Designing a nanobody against an iron-sulfur cluster assembly accessory protein

The target is a bacterial iron-sulfur cluster assembly accessory protein, with this sequence: MGNQTLHITESAKSRISLMREKKDDPSLNLRVTVNGGGCAGYEIELAFDNAVSKEDTVFEGCVVTDDISLDLIKDSKIDFVTSTMGEEFKVLNPNAVSQCGCGTSFSL

Its site combines a glycine-rich stretch with a helical patch of acidic and hydrophobic side chains. All structures and binding effects described here are computed, not measured.

The binder starts as this nanobody, numbered sequentially rather than by an antibody scheme: QVQLVESGGGLVRTGGSLRLSCAASGSGLRAVKHKWYRQAPGLQREWIATIYFSGDTDYASSVEGRFTGSRENEETVYLYLNNLEPEDTAVYYCEVFSLFNRQYYWGQGTQVTVSS

The two are predicted to dock like this:
């Protein structure tokens, strides 16, 4: 069933647009990948690339993830946060039993 | 080293049922996607079901409504075969995807034979 989704904030979209402009590549997407390992069991890897394969889904034209990662992070919010401590993308997974504040580690 | 074993195959009459099991184990295994395939004599291997970590499932149209996949835990999934027909005769294979190294693993298969 195709009910899996991600919620991309306007802040995240704006930052992705800025990266496309900075890199002079309008096809760049924020790739969200879930890897195994780490103390919480799963780790989020964030990267920019312009590749899209058949297992990938692109959300709102700017965020891409594969079917395995999407199953693990479905309904997550992808946000970009600016503070005096710095700037970062966050992945907030509502299905996680635990996760770090930055969203790079989580458990299910 | 990842080990994967299918079991539960056998001989049944038309209309019968079987439960197939796929048990995957190994150091560092994070099994997050299982697929079931089958291969009948003289035919190409056919995808029949996918079972995700969440328990979400997809089926080939040839088996939808008759076969049901389920996940017991990270290591073990089942495929319930109901209302079996002679055309379901095949070796059934499990494929597991491990998130730890993003590699696929296959078992030896289990034979299902459906008699008239």
């Amino acid at each position: 069933m195709g009910n899996q989704t991600l919620h991309i904030t306007e802040s995240a979209k704006s930052r992705i647009s800025l990266m496309r402009e900075k890199k002079d590549d309008p096809s760049l997407n924020l790739r969200v990948t879930v890897n195994g390992g780490g103390c919480a069991g799963y780790e989020i890897e964030l990267a920019f690339d312009n590749a899209v394969s058949k297992e990938d889904t692109v959300f709102e034209g700017c965020v891409v993830t594969d079917d395995i990662s999407l199953d693990l992070i479905k309904d997550s919010k992808i946000d970009f946060v600016t503070s005096t401590m710095g700037e970062e993308f966050k992945v907030l997974n509502p299905n996680a039993v635990s996760q770090c504040g930055c969203g790079t580690s989580f458990s299910l | 080293q990842v080990q994967l074993v299918e079991s539960g195959g056998g001989l049944v009459r038309t209309g019968g049922s079987l439960r197939l099991s796929c048990a995957a184990s190994g150091s560092g295994l994070r099994a997050v996607k299982h697929k079931w395939y089958r291969q009948a004599p003289g035919l190409q291997r056919e995808w029949i079901a996918t079972i995700y970590f969440s328990g979400d499932t997809d089926y080939a149209s040839s088996v939808e409504g008759r076969f049901t996949g389920s996940r017991e835990n990270e290591e073990t999934v089942y495929l319930y075969l109901n209302n079996l027909e002679p055309e379901d005769t095949a070796v059934y294979y499990c494929e597991v995807f491990s998130l730890f190294n993003r590699q696929y693993y296959w078992g030896q298969g289990t034979q299902v034979t459906v008699s008239s």

Each mutant is made from the working design, the best so far.

1. What follows from Tyr52 to Asn, Ser54 to Thr, Phe97 to Leu and Arg102 to Lys? Result: The calculation strongly disfavors this mutant. Originally, binder Tyr52 and Ser54 hydrogen-bond to target Asp67 and Asp71 respectively, Phe97 rests against target Ile68, and Arg102 forms a salt bridge with target Asp66. The mutant cannot be placed reliably, so its contacts are unknown.

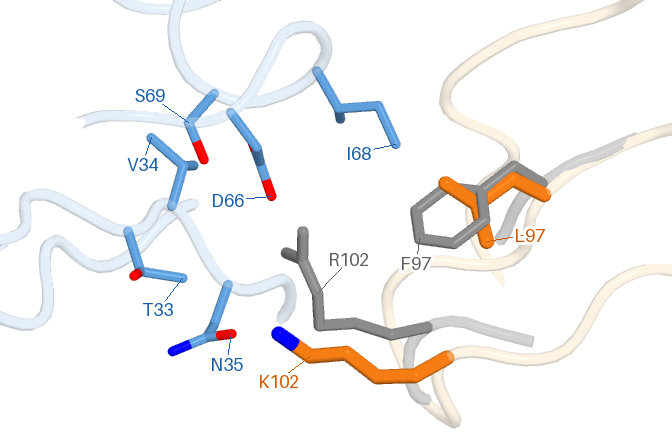
Arg102 to Lys and Phe97 to Leu are overlaid on the earlier pose near target Asp66 and Ile68, with old side chains gray, new ones orange and target residues blue. Here and below, any dashes link polar atoms that lie close in one sampled model; the text counts only contacts that most of the models share.

2. How do Tyr52 to Phe and Asp56 to Glu fare? Result: They are predicted to be harmless but bring no gain, and are not kept. Phe52 loses the hydrogen bond to target Asp67 yet still lies against it, suggesting that the ring matters more than the hydroxyl. Glu56 hydrogen-bonds to target Gln4 but approaches the like charge of target Asp71.

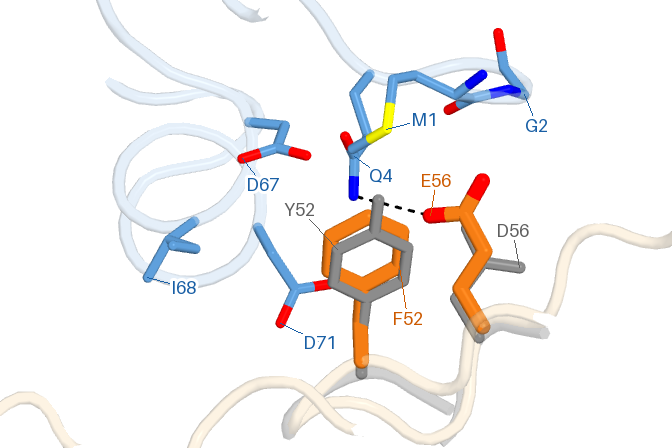
Asp56 to Glu and Tyr52 to Phe appear beside target Gln4, Asp67 and Asp71.

3. What about Ser54 to Glu with Leu99 to Phe? Result: The pair is predicted to be very harmful, leaving no dependable pose. Glutamate may repel target Asp71, which serine hydrogen-bonds to, while phenylalanine may crowd leucine's place against target Gly36 and Tyr42.

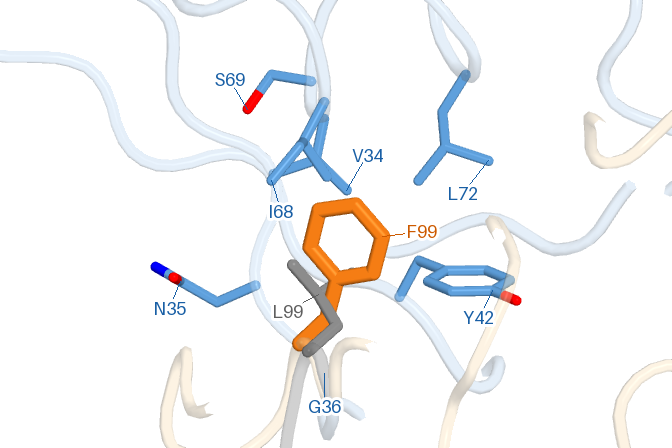
Leu99 to Phe is shown with target Val34, Gly36 and Tyr42.

4. What comes of Ser54 to Asn, Phe97 to His, Leu99 to Gln and Arg102 to Leu? Result: This set is heavily disfavored by the calculation. Its placement is uncertain, but it makes two hydrophobic contact residues more polar and removes the charge that pairs with target Asp66.

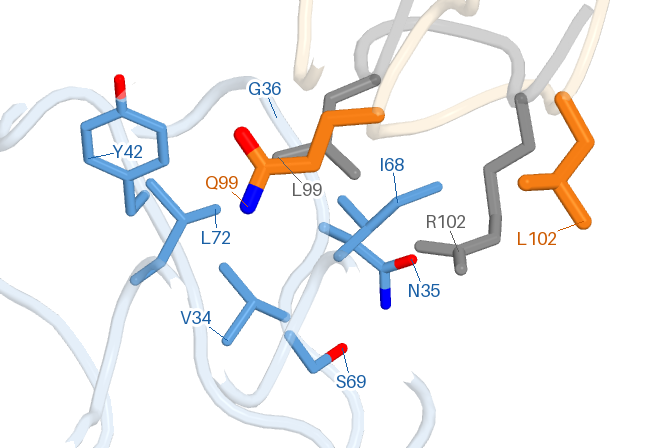
Arg102 to Leu and Leu99 to Gln are overlaid on the earlier pose near target Val34 and Tyr42.

5. How do Thr57 to Ile, Phe97 to Ile, Leu99 to Ile and Tyr104 to Gly fare? Result: They are predicted to be helpful, and this mutant becomes the working design. Ile97 only grazes target Ile68, and Ile99 packs against target Gly36 without leucine's backbone hydrogen bond. Positions 57 and 104 make no lasting contact before or after. Binder Tyr52 and Asp58 gain contact with target Met1, and Phe100 with target Gly36, but the contacts do not clearly explain the improvement.

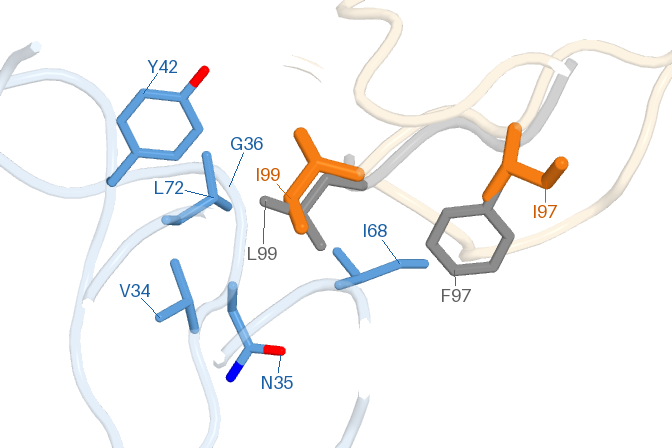
Leu99 to Ile and Phe97 to Ile appear with target Gly36, Tyr42 and Ile68.

6. What follows from Val32 to Met and Phe100 to His? Result: The calculation favors the pair, and both are carried forward. Valine touches only target Ile68, whereas the longer methionine also reaches target Leu72, plausibly covering this hydrophobic patch better. His100 gives up contact with target Gly36. Binder Arg30 leaves target Tyr42 and adds hydrogen bonds to the target backbone at Cys39 and Ala40.

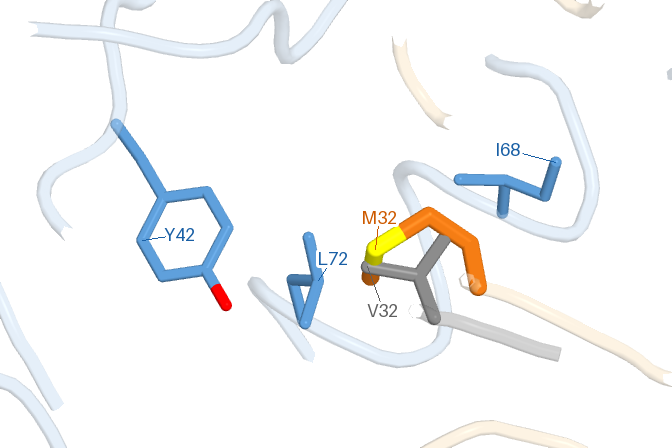
Val32 to Met is shown beside target Ile68 and Leu72.

7. What about Lys33 to Ile with Arg102 to Pro? Result: These substitutions are predicted to be very harmful, and no reliable complex emerges. In the working design, Lys33 pairs with target Glu55 and Asp67, and Arg102 with target Asp66. Losing these salt bridges is a likely cause, and proline may also distort CDR3.

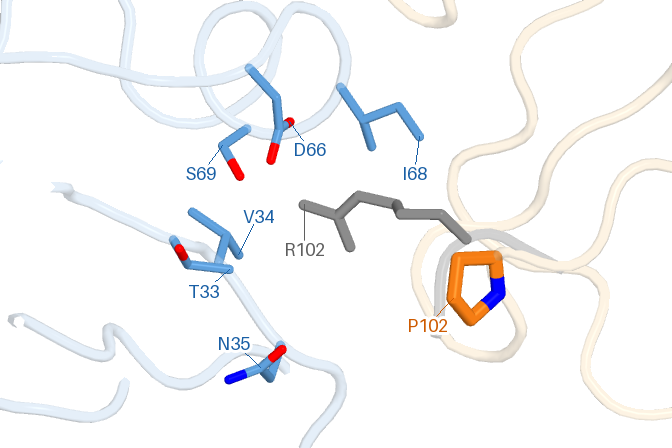
Arg102 to Pro appears with target Val34, Asp66 and Ser69.

8. What comes of Lys35 to Phe, Tyr52 to Trp, Asp58 to Tyr and Ile97 to Gly? Result: The mutant is strongly disfavored by the calculation. Its pose is unresolved, though three bulkier side chains may fit poorly, and glycine cannot replace isoleucine's packing against target Ile68.

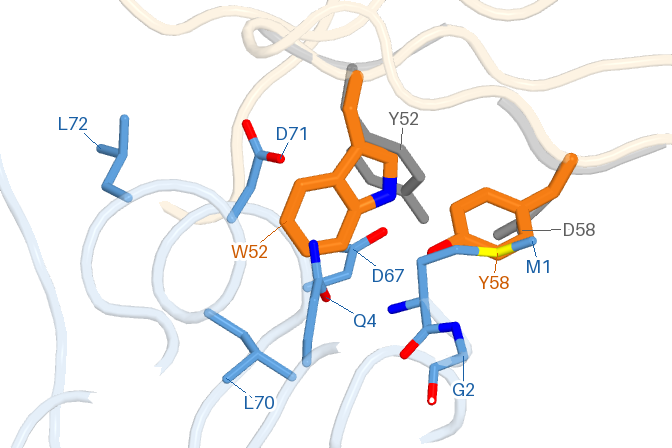
Tyr52 to Trp and Asp58 to Tyr are overlaid on the earlier pose near target Met1, Asp67 and Asp71.

9. How do Met32 to Asp, Tyr52 to Leu, Asp56 to Ser and Ile57 to Val fare? Result: Together they are predicted to be very harmful. Asp32 loses target Ile68 and Leu72, as expected of a charge facing hydrophobic residues. Leu52 keeps target Asp71 but loses Asp67, and Ser56 lacks aspartate's bonds to target Gln4 and Lys74. Any of these losses could contribute.

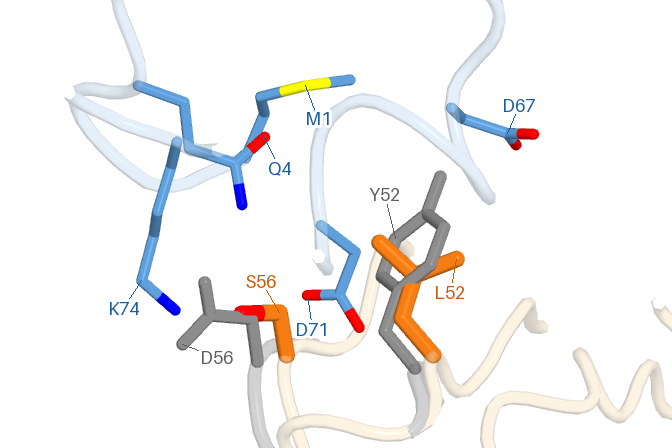
Tyr52 to Leu and Asp56 to Ser appear with target Asp67, Asp71 and Lys74.

10. What follows from Arg30 to Gln, Lys35 to Val, Phe53 to Tyr and Arg102 to Lys? Result: The calculation disfavors them by a wide margin. Of arginine's hydrogen bonds to the target backbone, Gln30 retains only that to Gly41. Tyr53 and the unchanged Met32 both lose target Leu72. Lys102 merely brushes target Asp66, suggesting that charge alone cannot replace arginine's reach and hydrogen bonding.

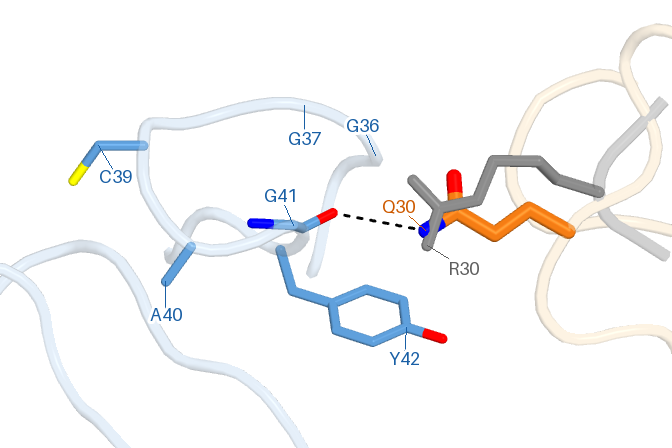
Arg30 to Gln is shown with target Cys39, Ala40, Gly41 and Tyr42.

11. What about Arg30 to Ser, Tyr52 to Phe, Phe53 to Leu and Asp58 to Glu? Result: This combination is predicted to be very harmful. Ser30 loses the target backbone, probably because it is too short. Leu53 still meets target Leu72, but binder Met32 leaves the hydrophobic patch. Phe52, tolerated in mutant 2, is a less likely cause.

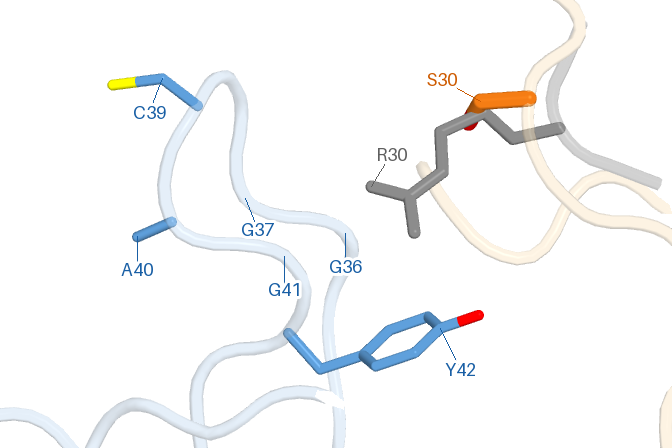
Arg30 to Ser appears with target Cys39, Ala40 and Gly41.

12. What comes of Tyr52 to Gly, Asp56 to Ser, Ile99 to Gln and Arg102 to Lys? Result: The calculation strongly disfavors the set and gives no trustworthy pose. Possible reasons include removing the ring that covers target Asp67 and Asp71, and the charge that pairs with target Lys74.

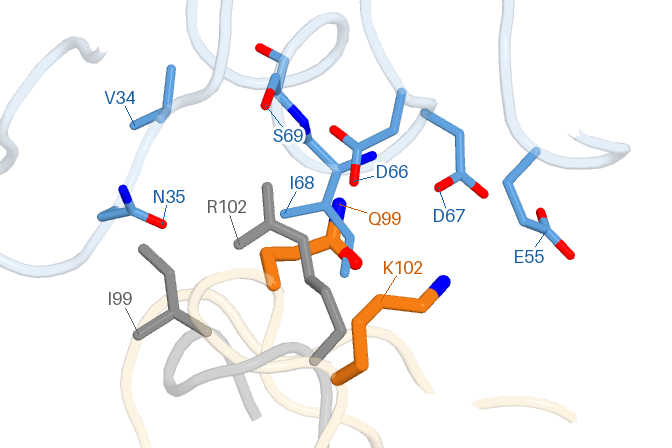
Arg102 to Lys and Ile99 to Gln are overlaid on the earlier pose near target Asn35 and Asp66.

13. How do Ile57 to Val and Asp58 to Ser fare? Result: The pair is predicted to be harmless, with no advantage, so the working design stands. Both original residues only skim target Met1, as Ser58 still does, so there is probably little to lose.

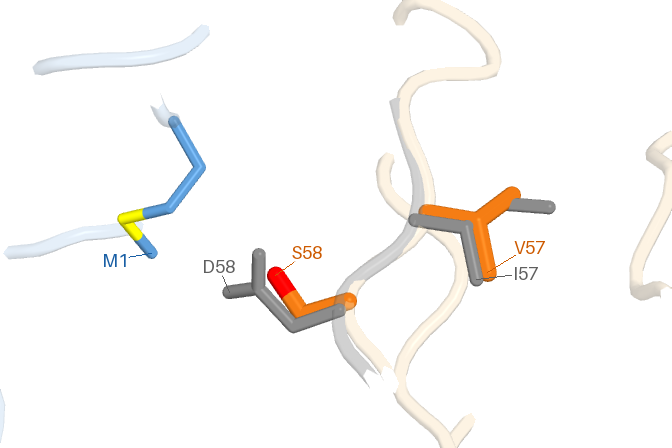
Asp58 to Ser and Ile57 to Val are shown with target Met1.

14. What follows from Arg30 to Tyr, Tyr52 to Phe, Asp58 to Asn and Arg102 to Pro? Result: This mutant is heavily disfavored by the calculation and has no clear placement. Since Phe52 and a substitution at 58 are tolerated elsewhere, suspicion falls on losing both arginines and their hydrogen bonds to the target backbone.

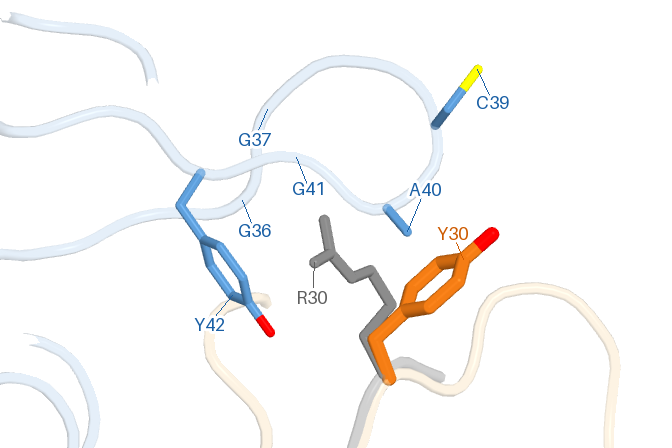
Arg30 to Tyr is overlaid on the earlier pose near target Cys39, Ala40 and Gly41.

15. What about Tyr52 to Gly with Ile99 to Asn? Result: The two are predicted to be very harmful. The new contacts are uncertain, but glycine removes the ring against target Asp67, and polar asparagine may poorly replace isoleucine against target Tyr42.

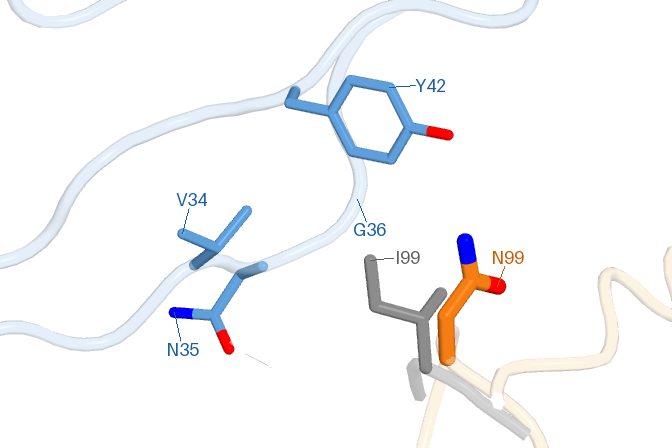
Ile99 to Asn is overlaid on the earlier pose near target Gly36 and Tyr42.

16. What comes of Met32 to Val and Ile97 to Phe? Result: The calculation disfavors restoring these starting residues. Both still touch target Ile68, but Val32 misses target Leu72, and binder Lys33 loses its salt bridge to target Glu55. Together with mutant 6, this suggests a benefit from methionine, though neither mutant isolates it.

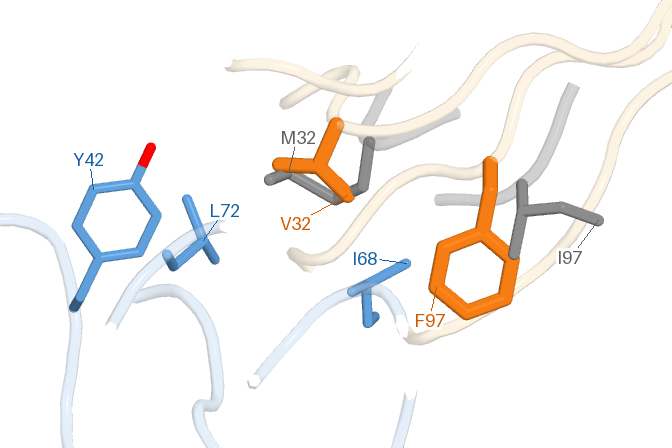
Met32 to Val and Ile97 to Phe appear with target Ile68 and Leu72.

17. How do Lys33 to Val, Tyr52 to Arg, Asp58 to Ser and Ile99 to Leu fare? Result: They are predicted to be very harmful, with no dependable pose. Ser58 and Leu99 are accommodated in other designs, so the likelier causes are losing lysine's salt bridges and tyrosine's ring.

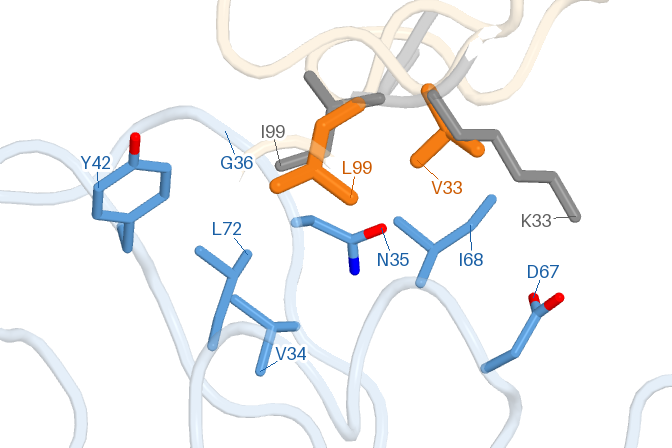
Ile99 to Leu and Lys33 to Val are shown with target Tyr42, Asp67 and Ile68.

The best design overall is mutant 6, which the calculation strongly favors over the start and places with confidence. It carries Val32 to Met, Thr57 to Ile, Phe97 to Ile, Leu99 to Ile, Phe100 to His and Tyr104 to Gly.

Its sequence is: QVQLVESGGGLVRTGGSLRLSCAASGSGLRAMKHKWYRQAPGLQREWIATIYFSGDIDYASSVEGRFTGSRENEETVYLYLNNLEPEDTAVYYCEVISIHNRQGYWGQGTQVTVSS

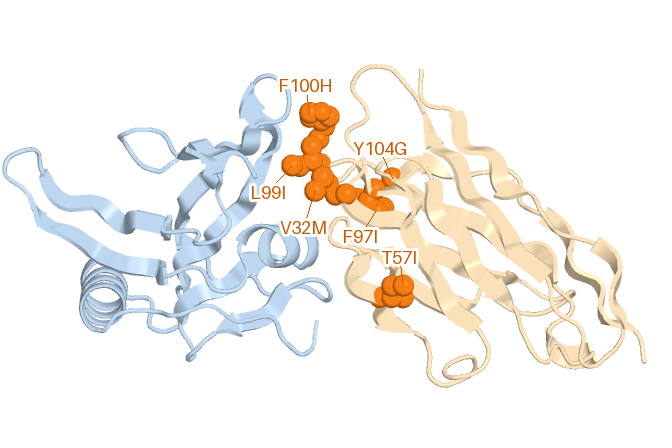
The final complex shows the target in pale blue and the binder in pale orange, with side chains that differ from the start as orange spheres.

The predictions favor a binder that surrounds hydrophobic packing with charged and polar contacts. Binder Met32, Phe53 and Ile97 cover target Ile68 and Leu72, while an aliphatic residue at binder position 99 lies against target Gly36 and Tyr42. Binder Lys33 and Arg102 pair with target Glu55, Asp66 and Asp67, and binder Arg30 reaches the target backbone from Cys39 to Gly41. Beside target Asp71, the favored binder residues are tyrosine or phenylalanine at 52 and a small hydrogen-bonding serine at 54, while positions 57 and 58 tolerate some variation.

Because substitutions come in groups, these individual roles are inferences. The predictions argue against replacing the binder's Arg30, Lys33 or Arg102, removing the ring at 52, or putting polar side chains at 32, 97 or 99.